The target is a putative nucleotidyltransferase from Pseudomonadota. Its site combines a helical face bearing aromatic side chains, strands carrying aspartates, and neighbouring loops.

Target sequence: MRPSIALQQHRDRIREIALSHRVTDVRVFGSVLRGEDREGSDLDLLVDPTSETTYFDLGGIQYELSELLGLRVDVLTPGSLPERFKQKVLDEAQRV

Starting antibody Fv: VH: QVQLQESGAGLVKPSETLSLTCGVAGGSISDFAWSWIRQPPGKGLEWIGEINASGIAFYNPSLKSRVTISVDTSKSQFSLKLSSVTAADTAVYYCARKDIDVNSPGYLTYWGQGTLVTVSS VL: DIQMTQSPSILSASVGDRVTITCRASQSGYFYLAWYQQKPGKAPTLVIYDVDKLQSGVPSRFSGTESGTEFTLTISSLQPDDFATYYCQQNRPSRSTFGQGTKLEIK

This is the structural model for those sequences.
Amino acid sequence: MRPSIALQQHRDRIREIALSHRVTDVRVFGSVLRGEDREGSDLDLLVDPTSETTYFDLGGIQYELSELLGLRVDVLTPGSLPERFKQKVLDEAQRV
Amino acid sequence: QVQLQESGAGLVKPSETLSLTCGVAGGSISDFAWSWIRQPPGKGLEWIGEINASGIAFYNPSLKSRVTISVDTSKSQFSLKLSSVTAADTAVYYCARKDIDVNSPGYLTYWGQGTLVTVSS
Amino acid sequence: DIQMTQSPSILSASVGDRVTITCRASQSGYFYLAWYQQKPGKAPTLVIYDVDKLQSGVPSRFSGTESGTEFTLTISSLQPDDFATYYCQQNRPSRSTFGQGTKLEIK
């Protein structure tokens, strides 16, 4: 299944699962936004951590969504983005 | 001062299950991810998977159907089981601690010494 | 899945040489990369993390850079202690992949 189709079909559930972890926002970025994704592509999510967010929260989001959707989900924070991508991703990312 | 040590049988028969334990000394198991890596003789490193103290595990897709990683926080240990082994599973097996930071996905700062597991009839 | 391909597989060099080892990702992605050094019979040790940051205790002759999908480890003036096998590793939550390694040996 293409990630863009999975996002369209499960948007509310994706948001619910992501926000059930210690993050304050969930956004999508990358090829999904432009309809350039293919079967086998990742679903790329950007989450806003708090001071209490841990790697386990990110891993939990990735695991639960990967199980729900049957595809790879990658979860990043603004701080984990390489500097050369950071501003572009932050400008384009859209709330789920 | 964190120290990791692999233990388990060094010889496993084909089709059986490889089983290893990593003991963790000198630090908390609860605040990190714990990884297994293997290296066939004369070959490169292969990441097997990792687990946190809550029991959430992630696996290399090529091994996922045969691998289980588990954790026992009361003993400060985590373990690897690899089922249905063949000669291709002969390797040095390492455990390692993965530093975790939401802003810099982790790297392996502390490694065990490694233990050779041979799969032979 | 992202594959990491190292080149060269074997690099022969002399003490004092400047050497470079390359790790290429099979596709672009939002990840950081680490470099490990491994000597025969020993566990790997971390050299470079987050692409270009030196691990504590690593000599300043080691450096890391990136350009597009290519990542480079450089040793500016090779020392006897630097002959080893080097591995790159990409990391993301839930996923990790090593390159196949580069053996750096005495010419």

All structures and binding effects here are model predictions, and experiments might show otherwise. Numbering is sequential along each chain. Binder residues are marked heavy-chain or light-chain; the rest are the target's. Each step alters the template, the best design so far.

## Step 1

Bottom line on heavy-chain Phe58→Asn / light-chain Pro93→Asn: predicted binding is about the same. The heavy-chain position gives up Gly59 and Tyr63, while the light-chain position trades Tyr55, Leu58 and Gln62 for a hydrogen bond to the Val75 backbone. The binder shifts, and new contacts may offset the losses. The template stays.

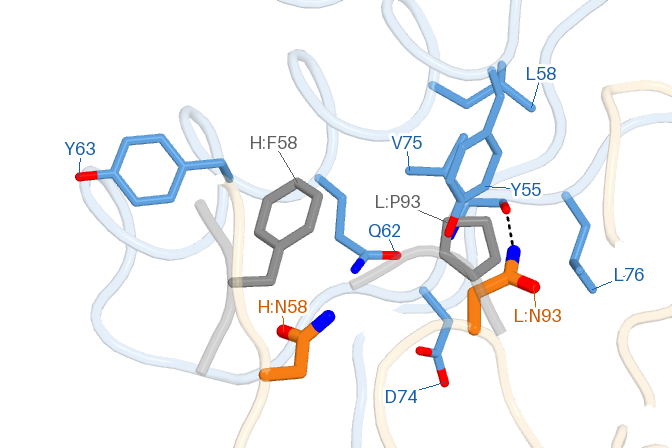
Light-chain Pro93→Asn / heavy-chain Phe58→Asn near Gln62, Tyr63 and Val75, with old side chains gray, new ones orange and target residues blue. Dashes in these pictures mark polar contacts in a single prediction; the discussion ignores those that don't recur across predictions.

## Step 2

For predicted binding, heavy-chain Ser30→Arg / Ile100→Met is inconsequential and is not kept. The arginine finds no lasting partner, and methionine lies against Tyr55 and Phe56, as the similarly nonpolar isoleucine does.

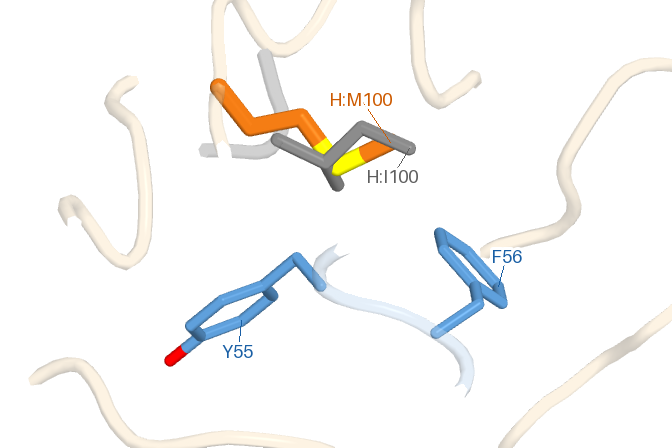
Heavy-chain Ile100→Met beside Tyr55 and Phe56.

## Step 3

Heavy-chain Ile56→Tyr is a predicted improvement and gives a new template. Isoleucine makes no stable contact, whereas tyrosine reaches Tyr63 on the helix. This aromatic pairing apparently outweighs the contacts light-chain Pro93 loses with Tyr55, Leu58 and Gln62.

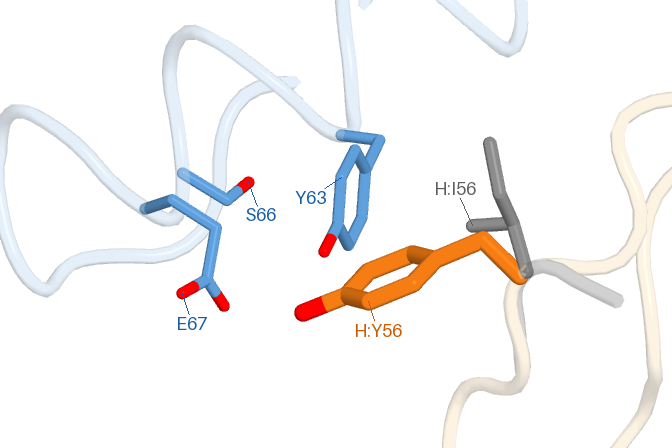
Heavy-chain Ile56→Tyr near Tyr63, with the old binder overlaid on the new pose.

## Step 4

Relative to the template, light-chain Leu33→Phe leaves the modelled association essentially unaltered. Neither side chain engages the target, and leucine stays.

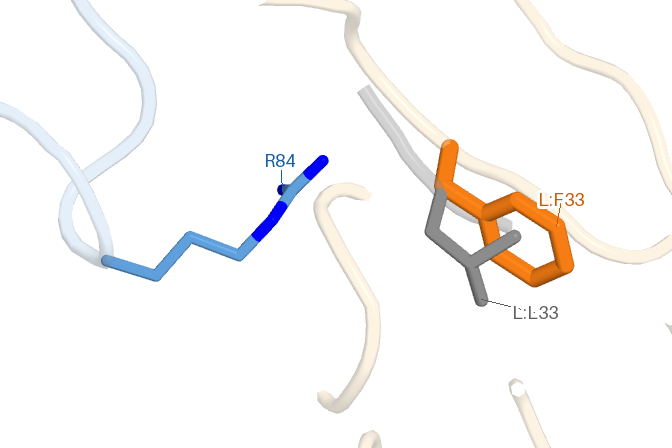
Light-chain Leu33→Phe with Arg84.

## Step 5

Bottom line on light-chain Tyr32→Arg / Pro93→Thr: computed binding is largely unaffected, so neither is kept. Arginine gives up the ring's packing against Leu81 and Pro82 but hydrogen-bonds to the backbone from Gly79 to Leu81. Threonine replaces glancing contacts with packing against Tyr55 and a bond to the Val75 backbone. Extra hydrogen bonds need not help, since each replaces one to water.

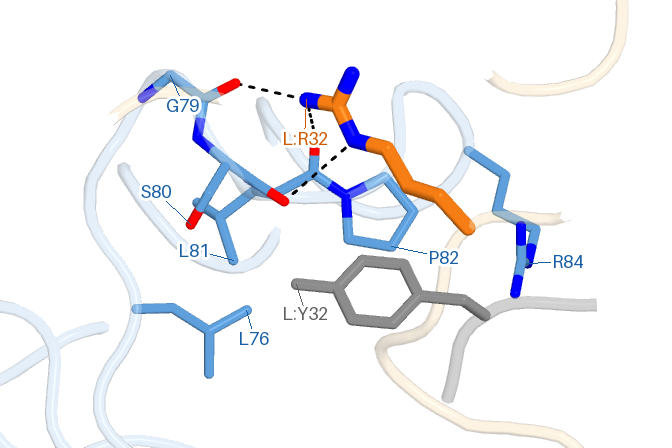
Light-chain Tyr32→Arg beside Gly79, Ser80, Leu81 and Pro82.

## Step 6

For predicted binding, light-chain Ser94→Thr is beneficial and joins the template. Serine has no lasting contact at this stage, while threonine both hydrogen-bonds to Asp74 and rests against it. Its extra methyl group may hold the hydroxyl toward the carboxylate.

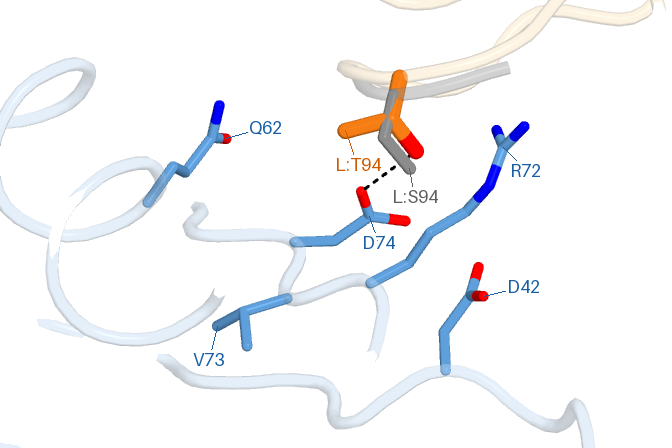
Light-chain Ser94→Thr near Gln62, Arg72 and Asp74.

## Step 7

Heavy-chain Ser30→Thr brings no appreciable predicted difference from the template and is dropped. Serine only grazes Phe56, and threonine holds no contact, so little seems at stake.

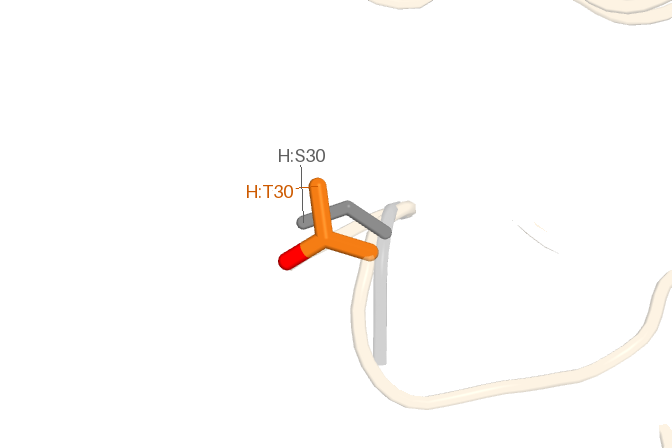
Heavy-chain Ser30→Thr, with no target residue near enough to draw.

## Step 8

Relative to the template, heavy-chain Asn52→Leu / Ser54→Asn strengthens the modelled association, and both carry forward. Leucine turns a fleeting touch into packing against Tyr55 and Phe56. The new asparagine also meets Phe56, giving up serine's hydrogen bonds to the helix backbone. Covering these rings plausibly helps, although the two contributions cannot be separated.

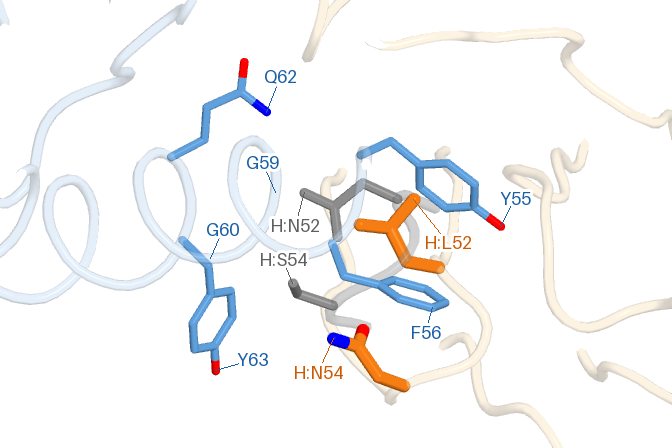
Heavy-chain Asn52→Leu / Ser54→Asn near Tyr55, Phe56 and Gly59.

## Step 9

Bottom line on heavy-chain Phe32→Gly / Ala53→His / Phe58→Asn / light-chain Pro93→Phe: far poorer predicted binding, so the template stands. Asparagine forfeits the ring's packing against Gly59, Gln62 and Tyr63. The light-chain phenylalanine meets the helix in place of Asp74 and Leu76. Histidine keeps alanine's Phe56 contact, and the glycine position makes none before or after. No single cause is isolated, and step 1 tolerates the same asparagine in another setting.

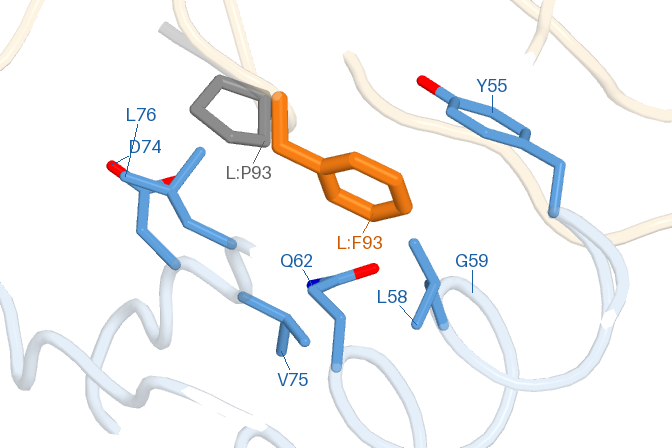
Light-chain Pro93→Phe with Tyr55, Leu58, Gln62, Asp74 and Leu76.

## Step 10

For predicted binding, heavy-chain Phe32→Gly / Leu52→Gln / Asn103→Asp / light-chain Thr94→Gly is harmful and is discarded. Glutamine still meets Tyr55 and Phe56, aspartate still bonds to Thr77, and the heavy-chain glycine merely brushes Phe56. The clearest loss is threonine's hydrogen bonding to Arg72 and Asp74, a likely but unproven cause.

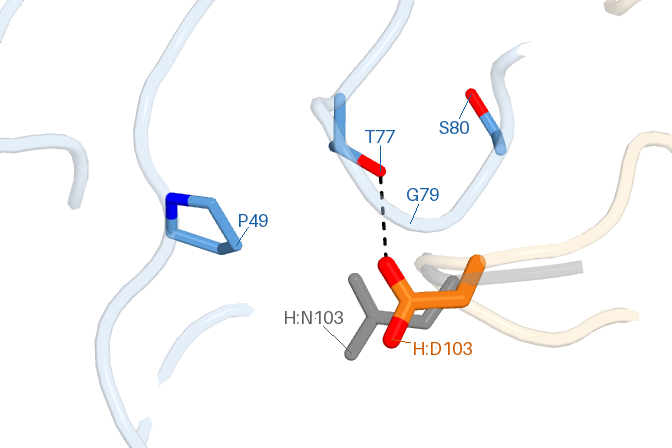
Heavy-chain Asn103→Asp beside Thr77 and Gly79.

## Step 11

Heavy-chain Phe32→His / Ala33→Ile / Ser104→Asn / light-chain Tyr32→Val is predicted to be roughly level with the template, which stays. Isoleucine gains Tyr55, while valine keeps Pro82 but loses Leu76 and Ser80, so the effects may cancel. Histidine makes no lasting contact, and asparagine only skims Ser80.

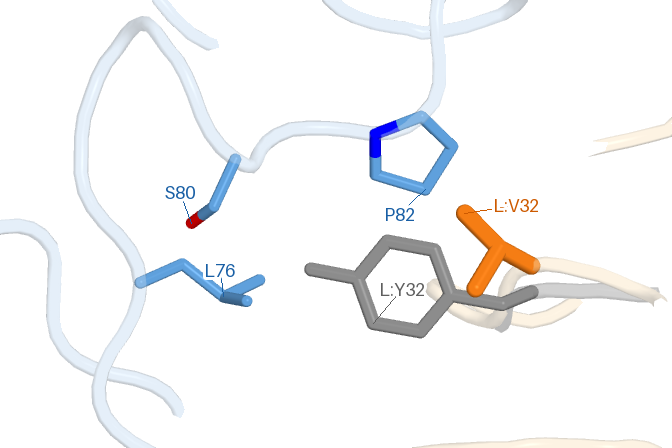
Light-chain Tyr32→Val near Leu76, Ser80 and Pro82.

## Step 12

Relative to the template, heavy-chain Phe58→Leu / light-chain Arg92→Gln greatly weakens the modelled association and is not kept. Leucine loses the ring's hold on Gly59, Gln62 and Tyr63. Neutral glutamine cannot replace arginine's salt bridges to Asp42, Asp44 and Asp74. Taking a positive charge from this acidic cluster is probably costly, though either change could contribute.

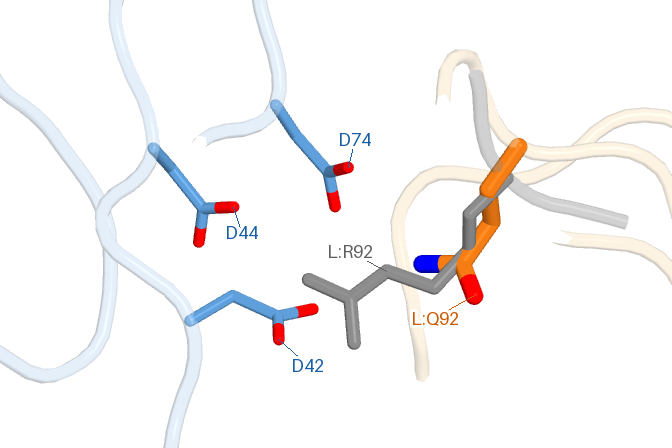
Light-chain Arg92→Gln with Asp42, Asp44 and Asp74.

## Step 13

Bottom line on heavy-chain Ala33→Ile / Leu52→Tyr / Ile100→Thr / light-chain Tyr30→Trp: improved predicted binding, and all four enter the template. On the heavy chain, the new isoleucine reaches Tyr55, tyrosine adds Gly59 to leucine's contacts, and threonine retains Tyr55.

The light-chain tryptophan keeps Phe29 and Phe85, exchanging Gly30 and Val89 for Asp44, Asp74, Leu76 and Pro82. It also hydrogen-bonds to Asp44. A broad ring with a polar NH seems suited to this partly nonpolar, partly acidic surface, but the credit belongs to the group.

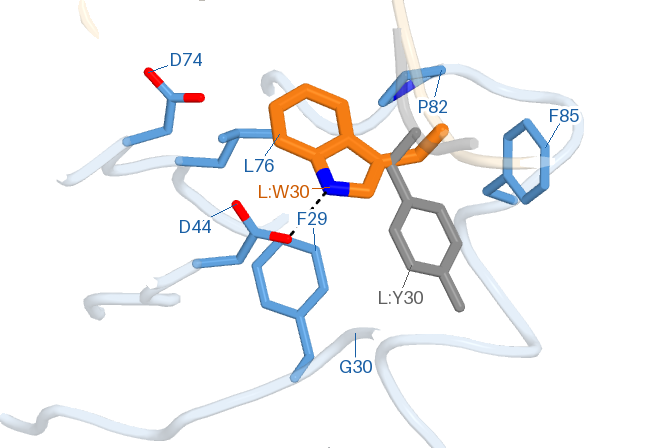
Light-chain Tyr30→Trp among Phe29, Asp44, Leu76 and Phe85.

## Step 14

For predicted binding, heavy-chain Ala53→Leu is harmful, so alanine stays. Both side chains lie against Phe56, and the contacts do not explain the decline. Crowding is one possibility, consistent with the bulky histidine in step 9.

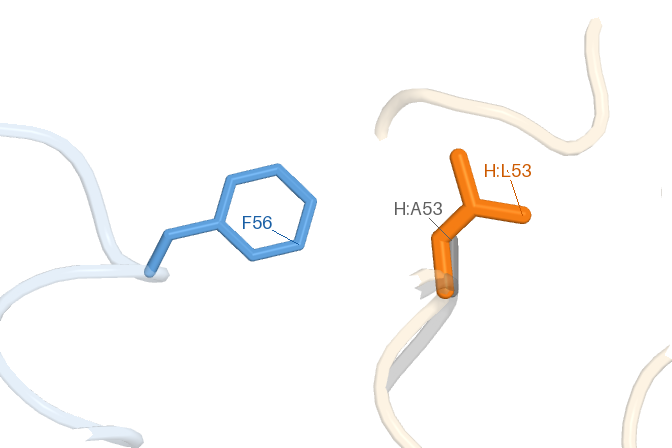
Heavy-chain Ala53→Leu beside Phe56.

## Step 15

Heavy-chain Pro105→Gly is computed to be about equal to the template and is not adopted. Either residue only brushes Ser80, suggesting a peripheral position.

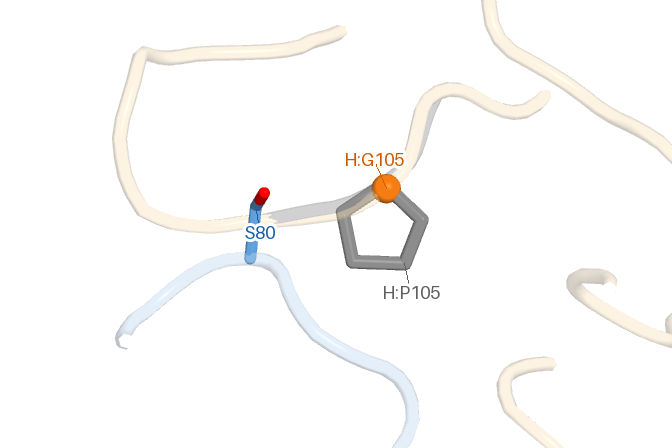
Heavy-chain Pro105→Gly near Ser80.

## What the predictions favor

The best design comes from step 13 and is predicted to bind far better than the start. It carries heavy-chain Ala33→Ile / Asn52→Tyr / Ser54→Asn / Ile56→Tyr / Ile100→Thr and light-chain Tyr30→Trp / Ser94→Thr.

Final sequence: VH: QVQLQESGAGLVKPSETLSLTCGVAGGSISDFIWSWIRQPPGKGLEWIGEIYANGYAFYNPSLKSRVTISVDTSKSQFSLKLSSVTAADTAVYYCARKDTDVNSPGYLTYWGQGTLVTVSS VL: DIQMTQSPSILSASVGDRVTITCRASQSGWFYLAWYQQKPGKAPTLVIYDVDKLQSGVPSRFSGTESGTEFTLTISSLQPDDFATYYCQQNRPTRSTFGQGTKLEIK

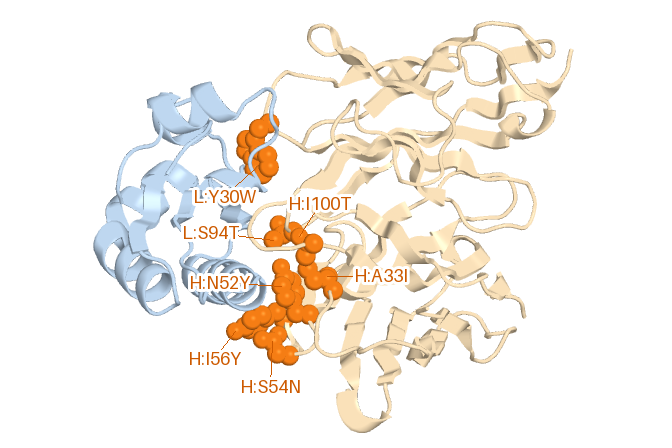
The final complex, with the target pale blue, the binder pale orange and side chains differing from the start as orange spheres.

Along the target's helix from Tyr55 to Tyr63, the predictions favor aromatic rings at heavy-chain 52, 56 and 58, with a small side chain at heavy-chain 53. Heavy-chain Val102 and Asn103 supply hydrogen bonds to Thr77. At the target's aspartates, the predictions favor a positive arginine at light-chain 92 and a hydrogen-bonding threonine at light-chain 94, with a broad ring at light-chain 30 extending to Phe29 and Phe85.

Among the retained changes, only heavy-chain Tyr56 and light-chain Thr94 show a predicted benefit individually. The predictions argue directly against leucine at heavy-chain 53. From combined changes alone, they also caution against losing the ring at heavy-chain 58, the charge at light-chain 92 or the hydroxyl at light-chain 94, and against a bulky ring at light-chain 93.